Substitutions in a minibinder against a stress-response A/B barrel protein

The target was a stress-response A/B barrel domain-containing protein from leotiomyceta.

Target sequence: MAIYHVVLTLAVLFKLKPNVPQQSIDEMRAAGKAMLGVVPGLRSFEFGSPLASTAHRAQGFDLGLIAVLDTEADVLAYGPHPAHQAVNKIREAVAAETLAYDLEVPDVA

Starting binder: GIDDLFDRLIENSSPADAEILRFLQEVYENSADNPEQREVVLYVLAAMARLSGESEAEKAEVLAGIEREKEAAREEERRRQ

All structures and all effects of substitutions were predicted by computer, not measured.

In the first step, the binder substitution Ala47→Tyr was predicted to strongly disfavour interaction with the target. Ala47, on helix 3, had rested against target Glu27 and Ile90. The variant could not be placed reliably, but the likely problem was too little room for an aromatic ring. The starting design remained the parent, the best design so far.

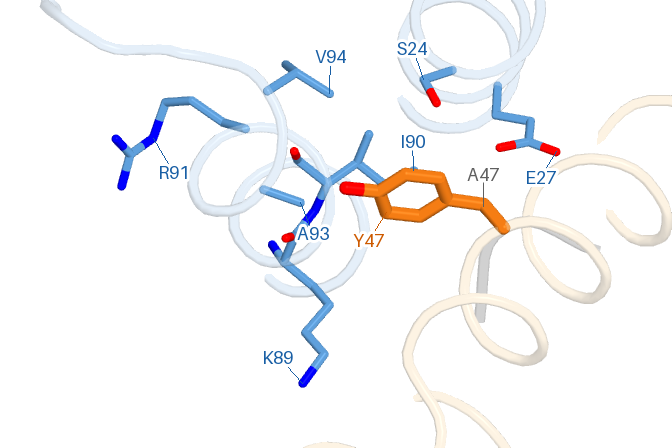
Ala47→Tyr laid onto the parent's pose, with the old side chain gray, the new one orange and target residues, including Glu27 and Ile90, blue. The close-ups each come from a single predicted structure, whose polar contacts are dashed; a bond that most other predictions lack is treated as absent in the text.

For Asp17→Leu/Ile20→Phe, modelled binding strength shrank sharply. On helix 2, Asp17 had formed a salt bridge with target Lys89, while Ile20 lay against target Gln85 and Ala86. No dependable complex emerged, and the lost charge, the added bulk or both could have been responsible.

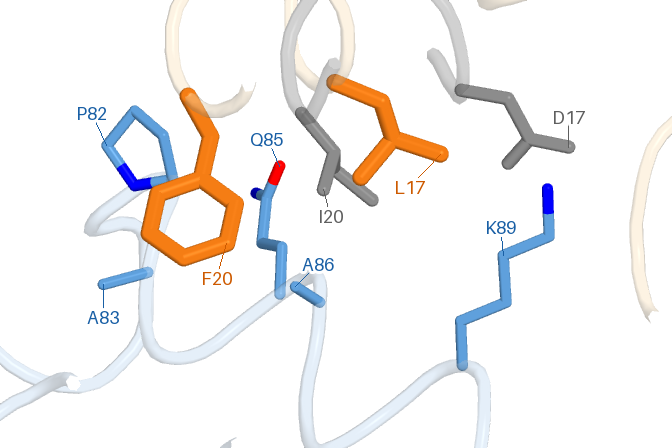
Asp17→Leu/Ile20→Phe with target Gln85, Ala86 and Lys89.

Relative to the parent, Phe23→Met made a roughly equivalent predicted binder and was not kept. The ring had touched target Val38, His81, Pro82 and Ala83. Methionine held only Pro82 and Ala83, while binder Glu19 gained contact with Pro82, so the ring's wider reach seemed dispensable.

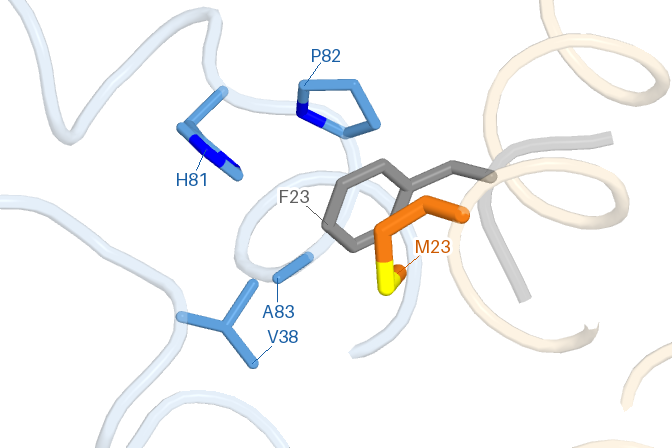
Phe23→Met with target Val38, His81, Pro82 and Ala83.

The Met48→Trp variant was expected to bind far less avidly than the parent. Met48 had only grazed target Lys89, so lost contact hardly explained the result. The variant's placement was uncertain, but a rigid indole may not have fitted where flexible methionine did.

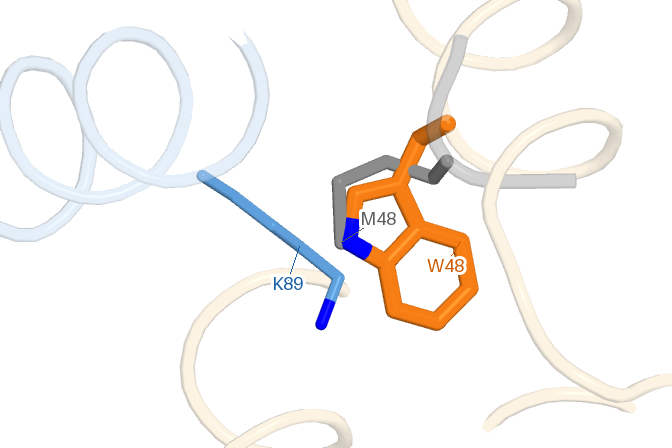
Met48→Trp with target Lys89.

Under Asp17→Gln, the computed interaction was heavily disfavoured. Glutamine is polar but neutral and cannot reproduce the salt bridge to target Lys89. The binder no longer had a well-defined position, suggesting that this charge pair helped anchor it.

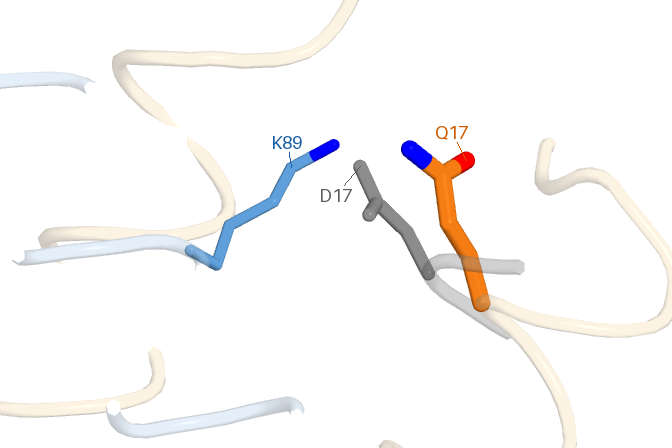
Asp17→Gln with target Lys89.

With Asp17→Gln/Glu19→Tyr, predicted binding strength fell steeply. Glu19 had merely brushed target Pro82, and a tyrosine there did not restore a trustworthy complex. Since Asp17→Gln alone had already done badly, the tyrosine's own effect remained unclear.

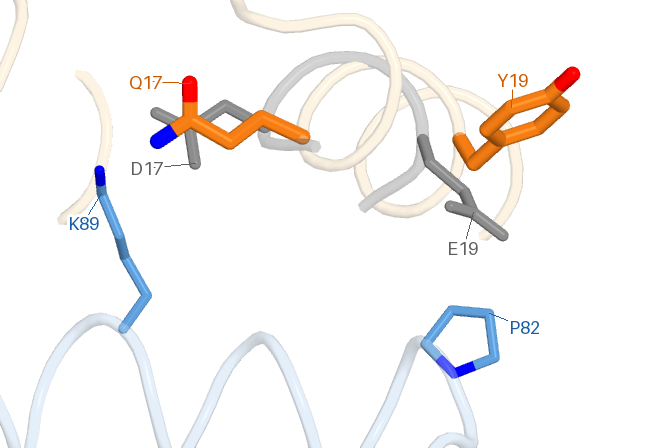
Asp17→Gln/Glu19→Tyr laid onto the parent's pose, with target Pro82 and Lys89.

Compared with the parent, Leu51→Lys made a much poorer predicted binder. Leu51 had nestled against target Lys89, Ile90 and Ala93. The new contacts could not be established, but a positive charge would plausibly suit neither this largely nonpolar patch nor the target lysine beside it.

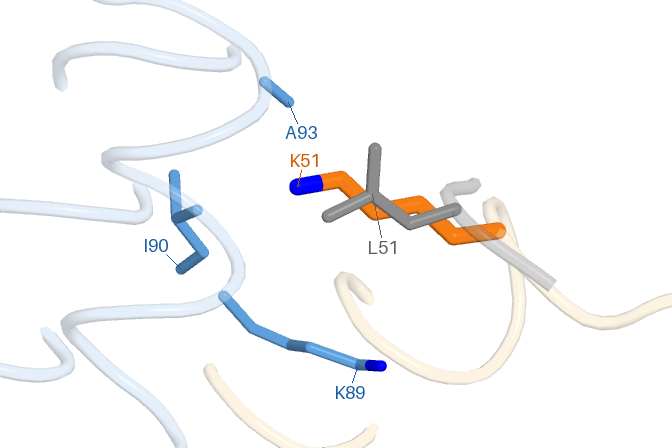
Leu51→Lys with target Lys89, Ile90 and Ala93.

Ile20→Ser/Leu51→Val was expected to bind much less avidly than the parent. Both substitutions shortened side chains that had met the target helix bearing Ala86 and Ile90, and no reliable arrangement was found. Lost hydrophobic packing was a reasonable explanation, though this step did not separate the two positions.

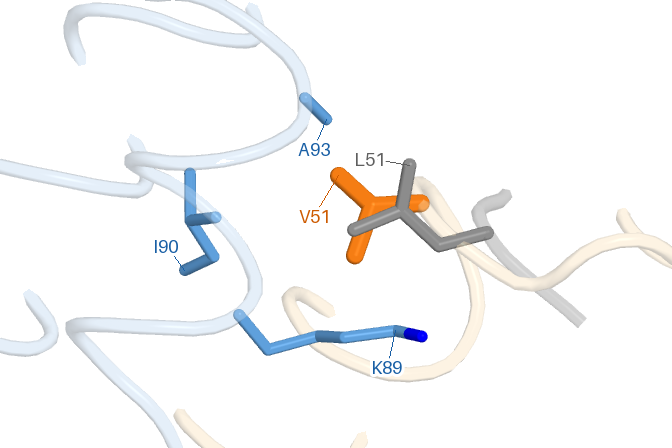
Leu51→Val with target Lys89, Ile90 and Ala93.

Under Phe23→His, the modelled interaction was essentially unaffected, and the parent stayed. Like methionine, histidine kept target Pro82 and Ala83 while giving up Val38 and His81. The position evidently accepted a smaller, more polar ring.

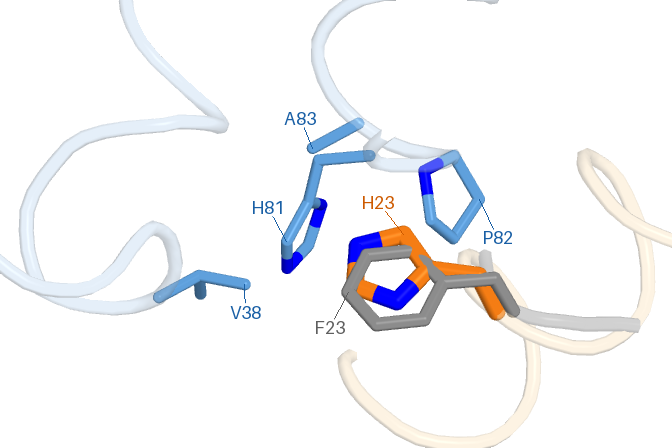
Phe23→His with target Val38, His81, Pro82 and Ala83.

For Asp17→Asn, computed binding strength shrank. Asparagine nearly matches aspartate in shape, yet this variant also lacked a convincing placement. Every replacement of Asp17 had removed the charge facing target Lys89, which pointed to the salt bridge as the feature that mattered.

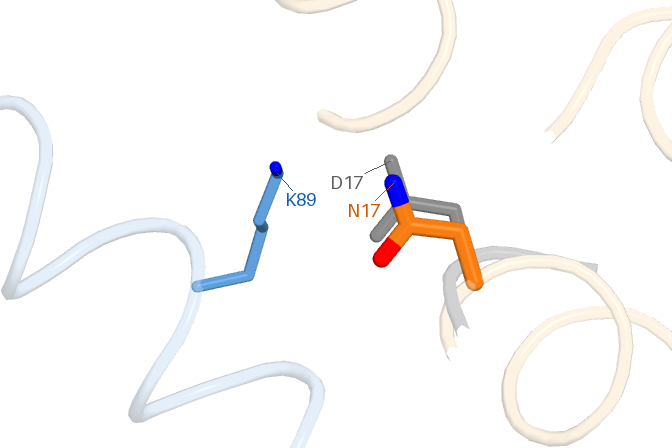
Asp17→Asn with target Lys89.

Relative to the parent, Val40→Asn made a far better predicted binder and became the new parent. Valine, on helix 3, had touched target Ala30, Lys33 and Ala34. Asparagine kept only Ala30, and binder Leu51 lost target Ile90. However, binder Gln37 now settled against target Ala34 and hydrogen-bonded to its backbone, so the benefit may have come through this neighbour.

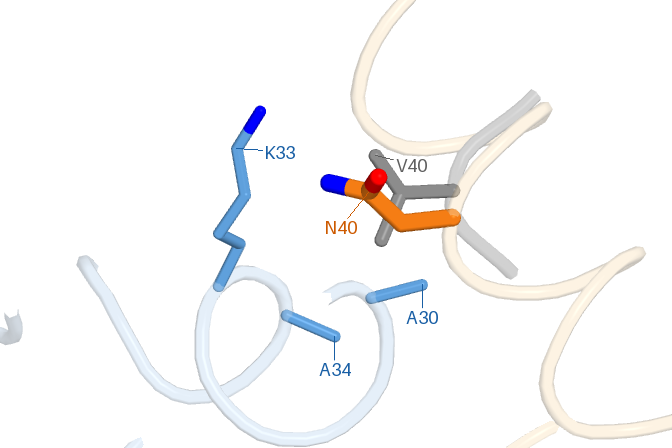
Val40→Asn with target Ala30, Lys33 and Ala34.

Gln37→Thr/Tyr43→Asn was predicted to bind far less avidly than this new parent. Threonine, probably too short, lost both the hydrogen bond and the packing with target Ala34. Tyr43 had spanned target Asp26, Glu27 and Ala30, whereas asparagine reached only Ala30. Either loss could have caused the drop.

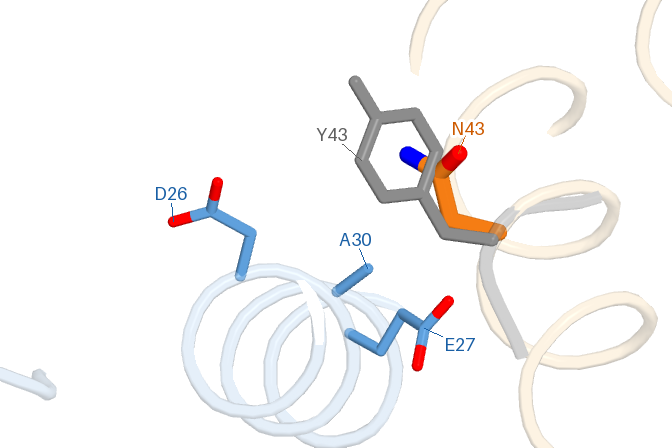
Tyr43→Asn with target Asp26, Glu27 and Ala30.

Under Asn40→Asp/Ala64→Ser, the modelled interaction was disfavoured. Asp40 gained a salt bridge to target Lys33, but binder Gln37 let go of target Ala34, apparently a poor exchange. Position 64, on binder helix 4, made no lasting target contact in either form, although an indirect effect remained possible.

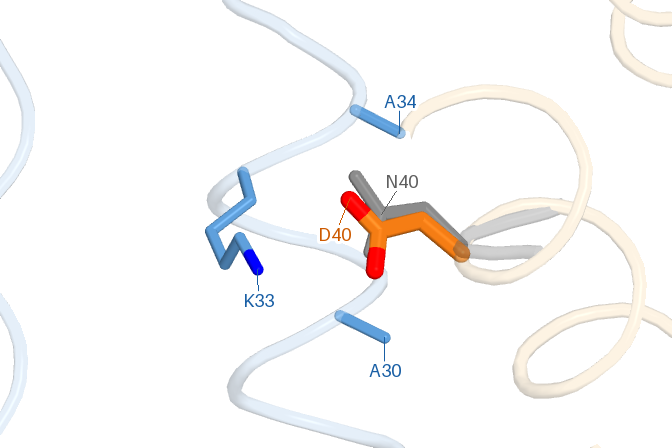
Asn40→Asp with target Ala30, Lys33 and Ala34.

For Val41→Ile, predicted binding strength persisted, and the substitution was not carried forward. Neither side chain at this helix 3 position consistently met the target, so the extra carbon presumably had nothing to add.

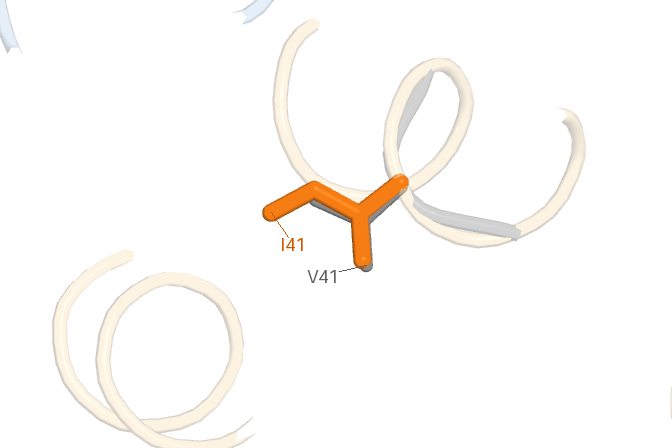
Val41→Ile, with no target residue near enough to draw.

Compared with the parent, Asn40→Glu made a poorer predicted binder. Glutamate lay against target Lys33 and Ala34 instead of Ala30, and binder Gln37 again lost its hold on Ala34. Among the residues tried at position 40, only asparagine was accompanied by that backbone hydrogen bond.

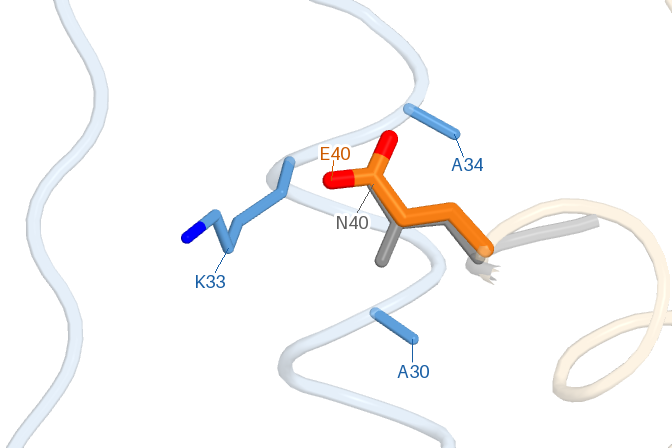
Asn40→Glu with target Ala30, Lys33 and Ala34.

Tyr43→Thr/Arg50→Glu was expected to bind about as well as the parent, which was retained. Threonine kept target Glu27 and Ala30 but lost Asp26. Arg50 had touched target Gln23 and formed a salt bridge with Glu27, whereas glutamate only skimmed Gln23. At least in this combination, neither the ring nor that bridge appeared essential.

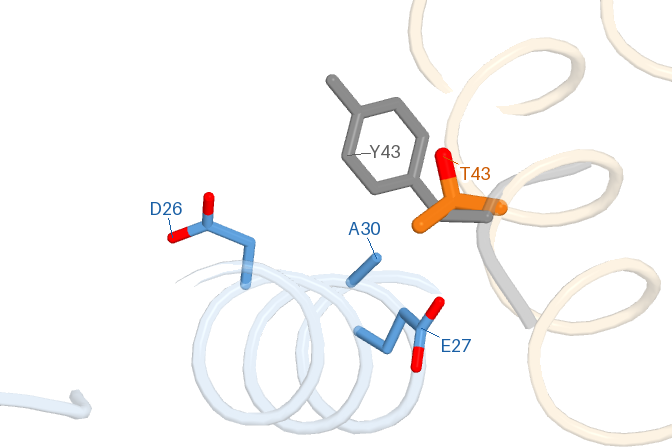
Tyr43→Thr with target Asp26, Glu27 and Ala30.

Under Glu54→Leu/Glu77→Ile, the computed interaction was favoured, and the variant became the parent. Neither position 54, in a loop, nor position 77, on helix 4, steadily touched the target before or after. Binder Asn40 gained contact with target Ala34, but the contacts did not really explain the improvement or show which substitution supplied it.

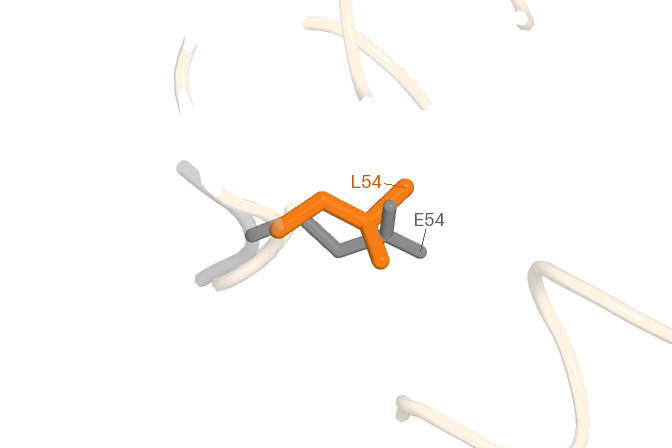
Glu54→Leu, with no target residue near enough to draw.

For Ile20→Phe/Tyr43→His, predicted binding strength shrank greatly. Phenylalanine gave up target Gln85 and Ala86 and scarcely reached Pro82, while histidine kept target Glu27 and Ala30 but lost Asp26. Binder Asp17 lost its packing against target Lys89, although binder Arg50 gained a hydrogen bond to target Gln23. The bulkier Phe20 may have unsettled helix 2, but it was never tested alone.

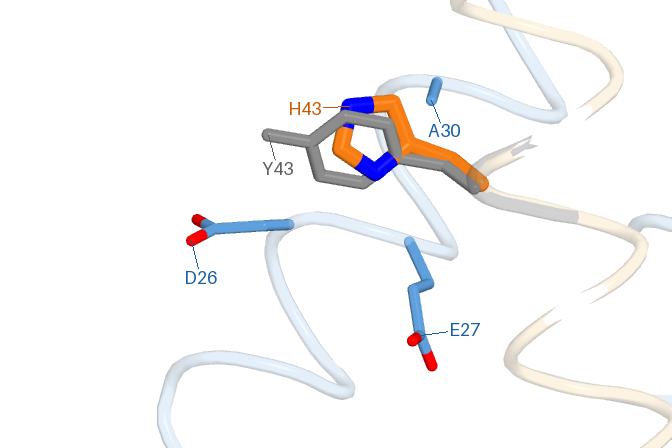
Tyr43→His with target Asp26, Glu27 and Ala30.

The best design overall carried Val40→Asn/Glu54→Leu/Glu77→Ile. It had a confidently modelled interface and was predicted to bind far better than the start.

Final binder: GIDDLFDRLIENSSPADAEILRFLQEVYENSADNPEQRENVLYVLAAMARLSGLSEAEKAEVLAGIEREKEAAREEIRRRQ

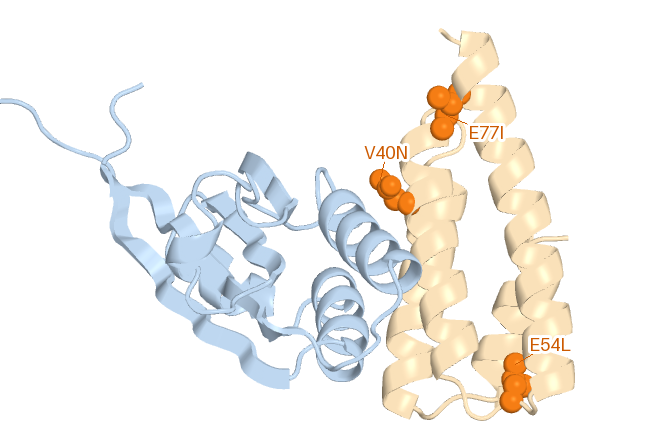
The whole final complex, with the target pale blue, the binder pale orange and side chains that differ from the start as orange spheres.

Against this target, the predictions favoured an aspartate at binder position 17 to pair with target Lys89, and an asparagine at 40 alongside Gln37, which hydrogen-bonded to the backbone of target Ala34. They also favoured keeping the binder's nonpolar side chains against the target helix from Gln85 to Ala93: Ile20, a small Ala47, a flexible Met48 and Leu51. Away from the interface, Leu54 and Ile77 helped as a pair, for unclear reasons.

Binder position 23 tolerated methionine or histidine, and positions 43 and 50 accepted threonine and glutamate together. The predictions argued against neutral residues at 17, large rings at 47 or 48, lysine at 51 and acidic residues at 40. On the weaker evidence of paired substitutions, they also discouraged phenylalanine at 20 and shorter side chains at 20, 37 or 51.